Mutational analysis of a nanobody designed against a Litoreibacter glutathione S-transferase

The target is a glutathione S-transferase from Litoreibacter. The site addressed by the nanobody (VHH) binder spans several helices and loops.

Target sequence: MEWRLPAFKGLRYTGEMYEIYSVDHSLYCAKLRLALRTKGVAWRDIPPTSDYLARVPTGNLPALVDGDLTLTDSEAIAEYLEEKHPSPAMLPTGLIPRAKCRELSRFHDTRLEPALRLLFSNVDPATRSGSEVEEAHAGITKRLTALSALLDQSPLPRDRLWLCDCGLIVTLEWLNIMERHSVLPALHWSGTVRSYRAQMATLPDVTQELTSYRPHMYEWMQSKGAVERKP

Starting nanobody: QWQLVESGGGLVQAGGSLRLSCTASGFDSNFQGFGWYRQTAGNEREWVAFITRRGETYYADSVKGRFTISRDNAKNTVYLQMNSLKPEDTAVYYCATLYDIGHTIYRYWGQGTPVTVSS

A model of the two together, with the target as the first chain:
């Protein structure tokens, strides 16, 4: 019972189709989809159902289903996929490049995204907290400065996706959308971060993900009362 | 701040029908699905039906073919149409939602609406 193999990049493994519990607007679901695209594996997004919290007691999104395994946390899932499908690799070879990739990936999940997260409750101008936005702006500014330094130190080529890129790309896009809706004052974007975003935007997997994901980001903003700034 | 408000419960004869409503105030795209549960005195809440954000429906075996869950997105309202009611359907019916906060799904409950099916 064999599928016709694709003629190009993204060959599916025979008999494997992952199921990913996801929601359309979820940042970490988009991070995981970038990892899945990088691995060239087949998957299907499924919504949380009445038994979700029984299957995933922590409630985290996304969750991967692989046969009898249900696994949460986008980073843990990505590492699982790296081990199960070693090629194409999401982590470089060599001790130091691998360590720096993981460092940057953890920086995203534990430092950068949590600073952005405060803005998600502040997108409606009618209920926006000025003090929370000021706190978020300062925290994001600090983290973008650190990101610039980490990117300058990175030994990783930018002509493909690594594990550390999957979250960064999505979070930087959210920050752009927050600015476009005047959720916070303008952010300072270093030349390094701007160049990184431009380079990542040329990758086909990034283009494919952001094209499908961006409408959900705008829909979420609108559903939460955000007002898009007119040019 | 949002809440779930059920309505439509009451007394009905066996074989009859009722339509329960669950209306959400201030709902947004973080709502990922809605369920109906029911509870009799001294027992745990029993799942009855569920509808996903995308409209897929699921039912407990005990109500399949008799109950229908549906959703009106314009009114932020979920319905449970209960047909061919039996005395064992007597319970307090609770609406619940799965709601996404900070990349995590939580379940939240309404206040409940009593349904009594007389023989």
């Amino acid at each position: 019972m064999e599928w016709r193999l694709p003629a190009f990049k993204g060959l599916r493994y025979t008999g494997e189709m992952y199921e990913i519990y996801s929601v359309d607007h979820s940042l970490y679901c988009a991070k995981l989809r970038l990892a899945l695209r990088t691995k060239g594996v087949a998957w299907r997004d499924i919504p949380p159902t009445s038994d979700y919290l029984a299957r995933v007691p922590t409630g985290n999104l996304p969750a991967l289903v692989d046969g009898d395994l249900t696994l949460t946390d986008s980073e843990a899932i990505a590492e699982y996929l790296e081990e199960k499908h070693p090629s194409p690799a999401m982590l470089p070879t060599g001790l130091i490049p691998r360590a720096k990739c993981r460092e940057l990936s953890r920086f995203h999940d534990t430092r950068l995204e949590p600073a952005l997260r405060l803005l998600f409750s502040n997108v409606d101008p009618a209920t926006r907290s000025g003090s929370e936005v000021e706190e978020a702006h300062a925290g994001i500014t600090k983290r973008l400065t650190a990101l610039s330094a980490l990117l300058d130190q990175s030994p990783l080529p930018r002509d493909r996706l690594w594990l550390c890129d999957c979250g960064l790309i999505v979070t930087l896009e959210w920050l752009n959308i927050m600015e476009r809706h005047s959720v916070l004052p303008a952010l300072h974007w270093s030349g390094t971060v701007r160049s990184y975003r431009a380079q990542m935007a040329t990758l086909p997997d990034v283009t494919q993900e952001l094209t499908s994901y961006r409408p959900h980001m705008y829909e979420w903003m609108q559903s939460k009362g955000a007002v898009e700034r007119k040019p | 701040q949002w809440q779930l408000v059920e309505s439509g419960g009451g007394l009905v004869q066996a074989g009859g029908s009722l339509r329960l409503s669950c209306t959400a105030s201030g709902f947004d795209s973080n709502f990922q699905g809605f369920g109906w549960y029911r509870q009799t005195a001294g027992n745990e809440r029993e799942w009855v039906a569920f509808i996903t954000r995308r409209g897929e429906t699921y039912y407990a075996d005990s109500v399949k073919g008799r109950f229908t869950i549906s959703r009106d997105n314009a009114k932020n309202t979920v319905y449970l149409q209960m047909n061919s009611l039996k005395p064992e359907d007597t319970a307090v019916y609770y609406c619940a939602t799965l709601y996404d906060i900070g990349h995590t799904i939580y379940r939240y409950w309404g206040q409940g609406t009593p349904v009594t099916v007389s023989s």

Residues are numbered sequentially along each chain, without an antibody numbering scheme. Initially, CDR1 meets target Val23, Trp220, Ser223 and Lys224, while CDR2 reaches target Asp24, Pro47, Thr49, Ser50 and Glu219. CDR3 lies against the target's Pro48 to Leu53 segment, Gly59, Leu61, Tyr28 and Glu113. All structures and binding effects are model predictions, and experiments might show otherwise. Each round mutates the working design, the best nanobody so far.

1. Ile105 to Leu with Tyr106 to Ile scores far below the starting design. Ile105 sits among target Pro48, Tyr52, Leu53 and Leu61 and forms a backbone hydrogen bond with Gly59, whereas binder Tyr106 only grazes Leu53. The variant cannot be placed reliably on the target, and neither mutation can be singled out.

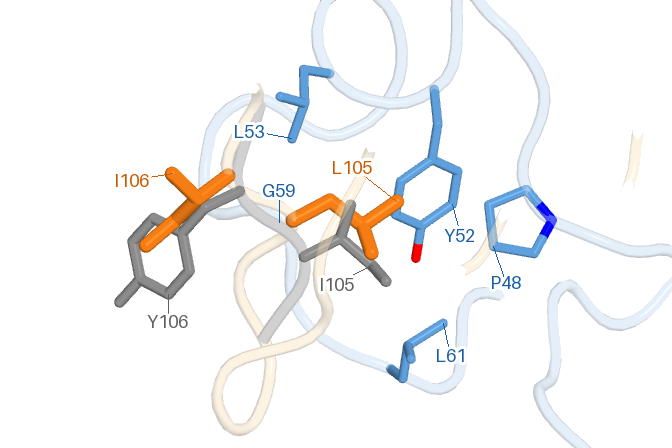
Ile105 to Leu and Tyr106 to Ile are overlaid on the starting pose, with old side chains gray, new ones orange, and target Pro48, Tyr52, Leu53 and Leu61 blue. Dashes in these pictures mark polar contacts in a single prediction; the discussion ignores those that don't recur across predictions.

2. Asp28 to Asn with His103 to Gln is predicted to be strongly deleterious. Asp28 forms a salt bridge with target Lys224, and His103 rests against target Tyr28 while hydrogen bonding to Glu113 and the Leu61 backbone. The variant's binding mode is uncertain. Neutral asparagine cannot keep the salt bridge, which may contribute.

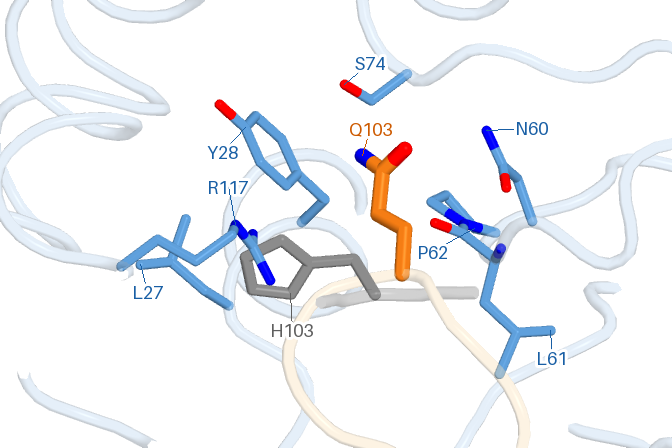
His103 to Gln is shown near target Tyr28, Leu61 and Arg117.

3. With Asn30 to Asp, predicted affinity decreases sharply. Asn30 hydrogen bonds to target Trp220. Aspartate has nearly the same shape but adds a negative charge. No dependable complex emerges, so the contacts leave the loss unexplained.

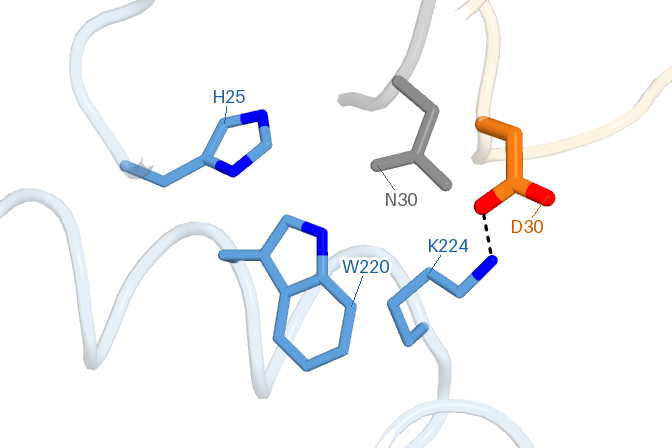
Asn30 to Asp appears beside target His25, Trp220 and Lys224.

4. The variant combining Asn30 to Asp and Ile105 to Leu is predicted to bind more tightly and becomes the working design. Asp30 keeps the hydrogen bond to target Trp220, adds one to His25 and forms a salt bridge with Lys224, partners well suited to a carboxylate. Leu105 retains its contacts with target Pro48, Tyr52, Gly59 and Leu61 but leaves Leu53. Binder Leu98 exchanges target Thr49 for Leu53, and binder Tyr99 gains a hydrogen bond to target Lys224. Because Asp30 alone is strongly disfavored, its effect appears to depend on the side chain at position 105.

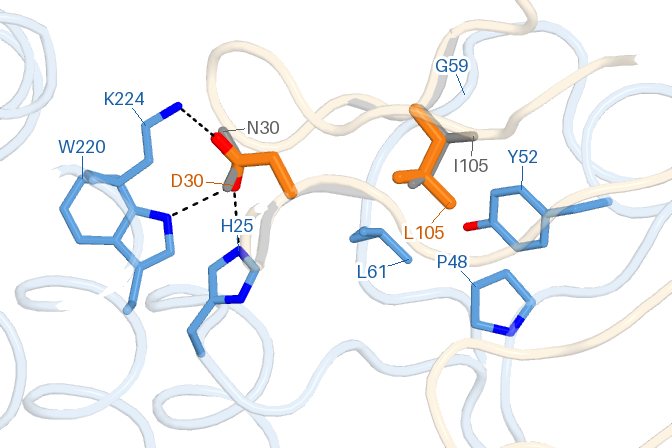
Asn30 to Asp and Ile105 to Leu are shown with target His25, Pro48, Tyr52, Leu61, Trp220 and Lys224.

5. Asp28 to Ser with Leu98 to Phe is strongly disfavored by the calculation. Serine removes the charge that pairs with target Lys224, and phenylalanine may be too bulky where leucine fits against target Pro48 and Leu53. With no reliable placement of the variant, either explanation remains possible.

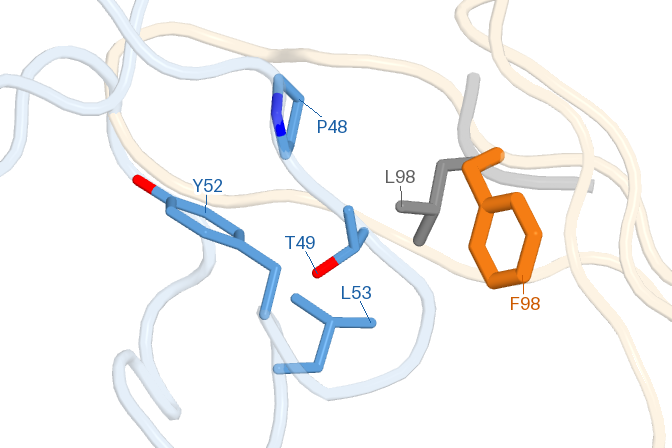
Leu98 to Phe is overlaid on the earlier pose, near target Pro48, Thr49, Tyr52 and Leu53.

6. Tyr58 to Arg with Tyr99 to Asp scores far below the working design. Tyr58 lies against target Thr49, and Tyr99 hydrogen bonds to target Lys224. Replacing both rings with charged groups may remove useful packing, although the new contacts cannot be established.

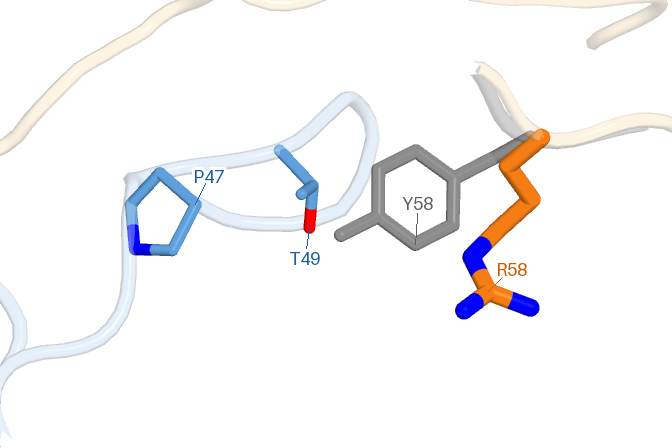
Tyr58 to Arg is superimposed on the earlier pose beside target Pro47 and Thr49.

7. For Asp28 to Thr with His103 to Arg, predicted affinity decreases greatly. Threonine cannot form the salt bridge to target Lys224, and the longer arginine may fit poorly where histidine meets target Tyr28, Leu61 and Glu113. The modelled complex is too uncertain to test either idea.

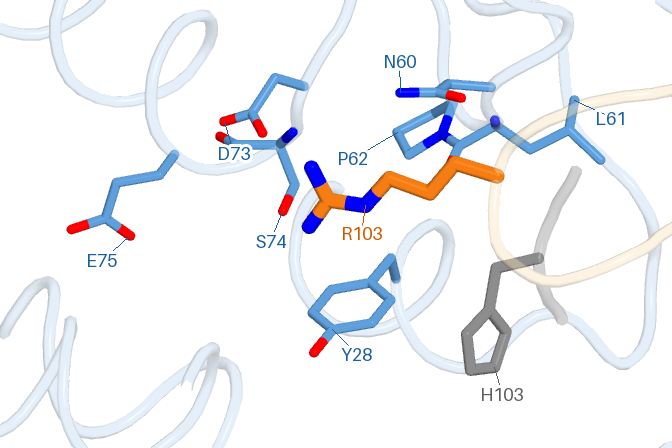
His103 to Arg is laid onto the earlier pose, with target Tyr28, Leu61, Asp73 and Glu75.

8. Gln32 to Val with Asp100 to His is predicted to be highly deleterious. In the working design, Gln32 touches target Val23 and Asp100 hydrogen bonds to target His25. The shorter, branched valine may not reproduce glutamine's contact, but the variant has no well-defined orientation and the two effects cannot be separated.

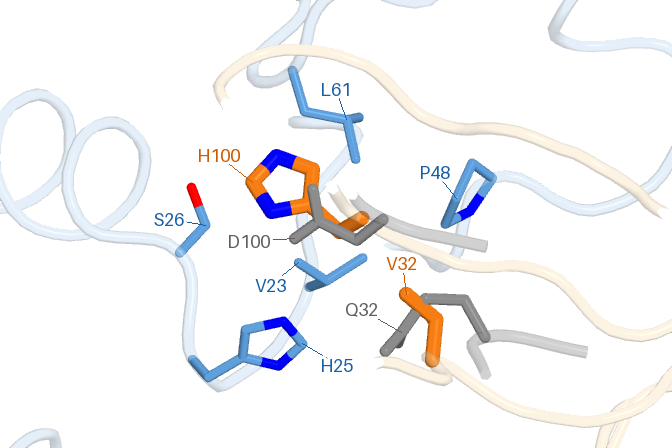
Gln32 to Val and Asp100 to His appear with target Val23, His25 and Ser26.

9. Ile101 to Glu is favored by the calculation and is carried forward. Neither side chain makes a persistent target contact. Elsewhere, binder Arg53 gains a salt bridge with target Asp24, and binder Leu98 regains target Thr49. The effect seems indirect, perhaps because a charged residue suits a solvent-facing loop position better than a hydrophobic one.

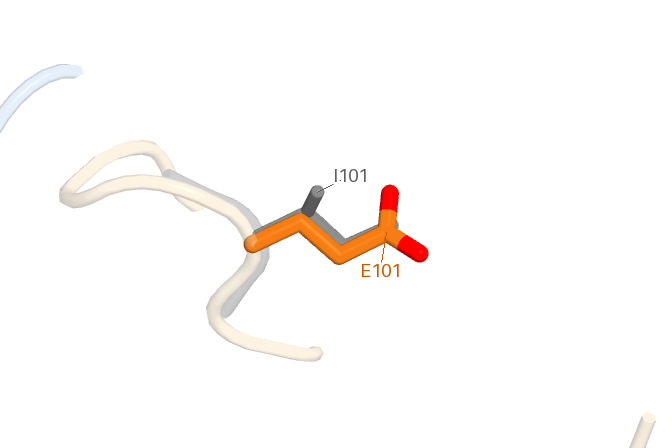
Ile101 to Glu is shown with no target residue near enough to draw.

10. The Arg107 to Tyr variant is predicted to bind much more weakly. Like arginine, tyrosine hydrogen bonds to the backbone of target Ser50 and leans on Leu53, and it adds packing against Ser50. These contacts do not explain the decrease, though arginine's charge or flexibility may matter.

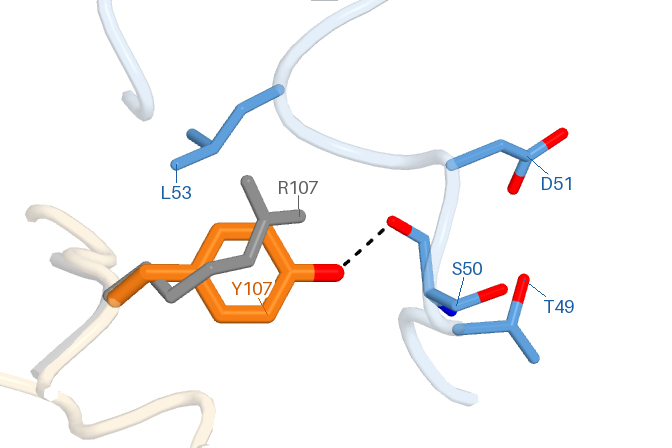
Arg107 to Tyr is drawn beside target Ser50, Asp51 and Leu53.

11. Gln32 to Glu with Leu105 to Ile scores far below the working design. The first mutation puts a charge where glutamine touches hydrophobic target Val23. The second, beside target Pro48, Tyr52 and Leu61, restores the binder's Asp30 and Ile105 combination from round 3. Either could be costly, and the variant's contacts remain unresolved.

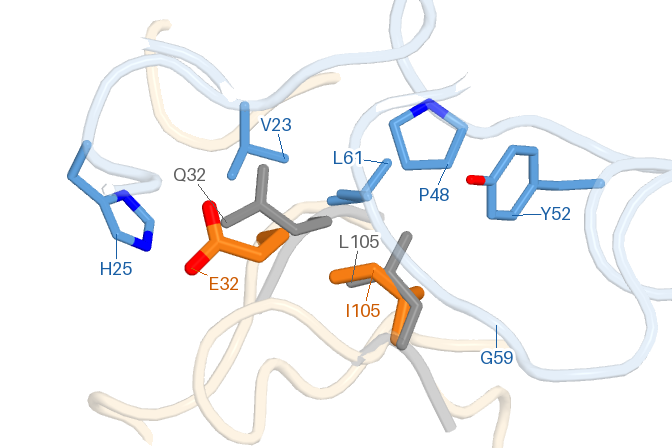
Gln32 to Glu and Leu105 to Ile are shown with target Val23, Pro48, Tyr52 and Leu61.

12. The calculation strongly disfavors Leu98 to Trp with His103 to Ser. Tryptophan may crowd leucine's place against target Pro48, Thr49 and Leu53. Serine is probably too small to replace His103, which now nestles among target Tyr28, Glu113, Arg117 and Phe120. No trustworthy structure is available to distinguish these causes.

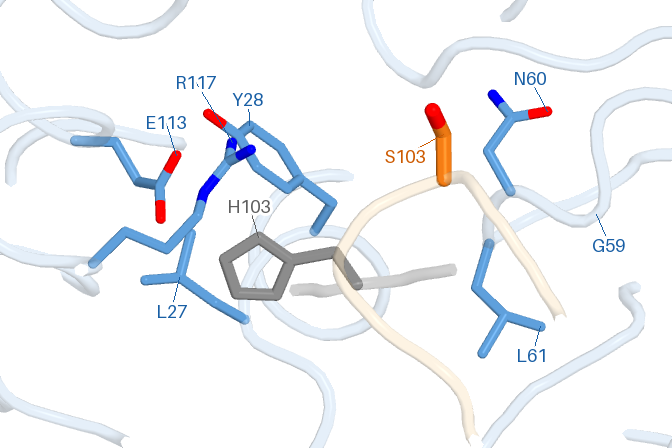
His103 to Ser is overlaid on the earlier pose, near target Tyr28, Leu61, Glu113 and Arg117.

13. Gln32 to Glu alone is predicted to be strongly deleterious. The variant again lacks a clear binding mode. As the two side chains are similar in size, a negative charge next to target Val23 is a plausible cause, and this mutation could suffice to explain round 11.

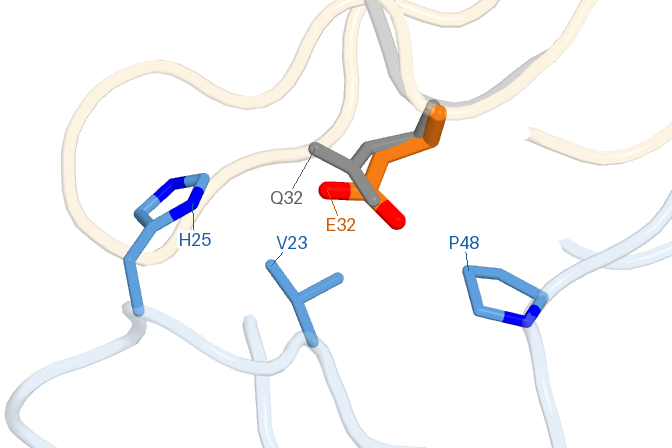
Gln32 to Glu is superimposed on the earlier pose beside target Val23, His25 and Pro48.

14. Asp30 to Gln with His103 to Glu is predicted to be roughly neutral, and the working design is unchanged. Gln30 loses the hydrogen bonds to target His25 and Trp220 and trades the Lys224 salt bridge for a hydrogen bond. Glu103 keeps target Tyr28 and the Leu61 backbone bond but gives up Glu113 and Phe120. It gains a salt bridge with target Arg117 and hydrogen bonds to Ser26 and the Leu27 backbone. Binder Tyr99 and Thr104 lose their respective contacts with target Lys224 and Asn60. Gains at position 103 may offset the losses elsewhere.

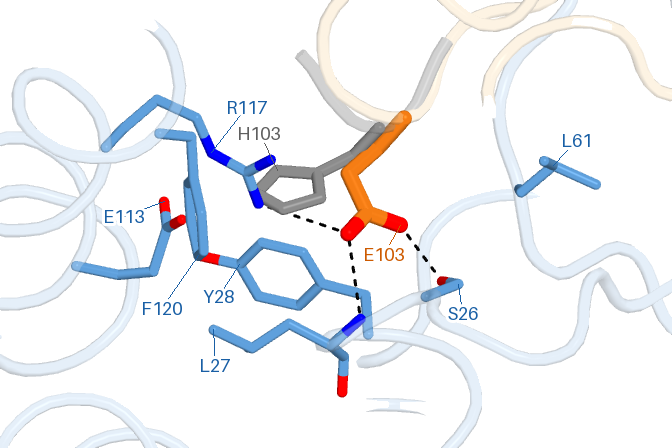
His103 to Glu appears among target Ser26, Leu27, Tyr28, Glu113 and Arg117.

15. With Ser29 to Ala and Asp100 to Tyr, predicted affinity increases, and both mutations are kept. Ala29 still lies on target Trp220 and keeps the backbone hydrogen bond to Ser223, losing only the bond made by serine's hydroxyl. Where Asp100 hydrogen bonds to target His25, Tyr100 spreads across Val23, His25, Ser26 and Leu61 and hydrogen bonds to Ser26. Binder Arg53 loses its salt bridge with target Asp24. The broader aromatic packing plausibly outweighs these losses, although neither mutation is tested alone.

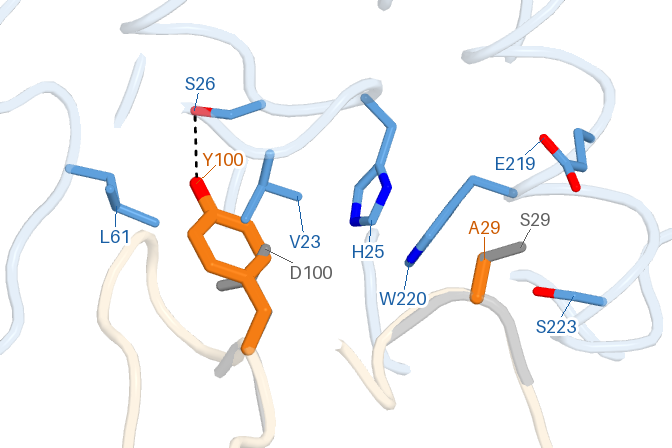
Ser29 to Ala and Asp100 to Tyr are shown with target Val23, His25, Ser26, Leu61, Trp220 and Ser223.

The best design overall is that of round 15, which scores far above the start. It carries Ser29 to Ala, Asn30 to Asp, Asp100 to Tyr, Ile101 to Glu and Ile105 to Leu.

Final nanobody: QWQLVESGGGLVQAGGSLRLSCTASGFDADFQGFGWYRQTAGNEREWVAFITRRGETYYADSVKGRFTISRDNAKNTVYLQMNSLKPEDTAVYYCATLYYEGHTLYRYWGQGTPVTVSS

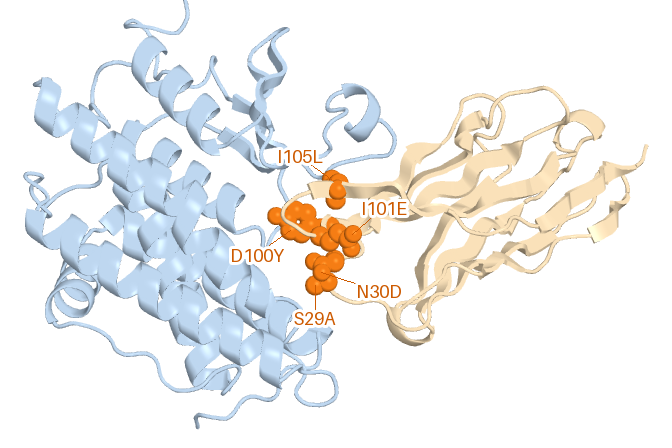
The whole final complex is shown with the target pale blue, the binder pale orange and side chains that differ from the start as orange spheres.

Against this target, the predictions favor an acidic CDR1, with Asp28 and Asp30 pairing with target Lys224 and a small residue at position 29 against target Trp220. Asp30 is favored only alongside Leu105, which fills the hydrophobic patch of target Pro48, Tyr52 and Leu61. Elsewhere in CDR3, the preferred design has leucine at 98, tyrosines at 99 and 100, glutamate at the noncontacting position 101 and arginine at 107. Backbone hydrogen bonds tie binder positions 103 and 105 to target Leu61 and Gly59. Histidine suits position 103, and glutamate is tolerated there together with Gln30. Binder Trp47, Phe50 and Tyr58 provide aromatic cover for target Thr49 and Ser50, while binder Arg53 pairs with target Glu219.

The calculation most clearly disfavors glutamate at binder position 32, tyrosine at 107, and Asp30 combined with Ile105. Removing the charge at 28, placing an aromatic ring at 98, putting glutamine, arginine or serine at 103, and charging positions 58 and 99 also look unfavorable, but that evidence comes only from paired mutations.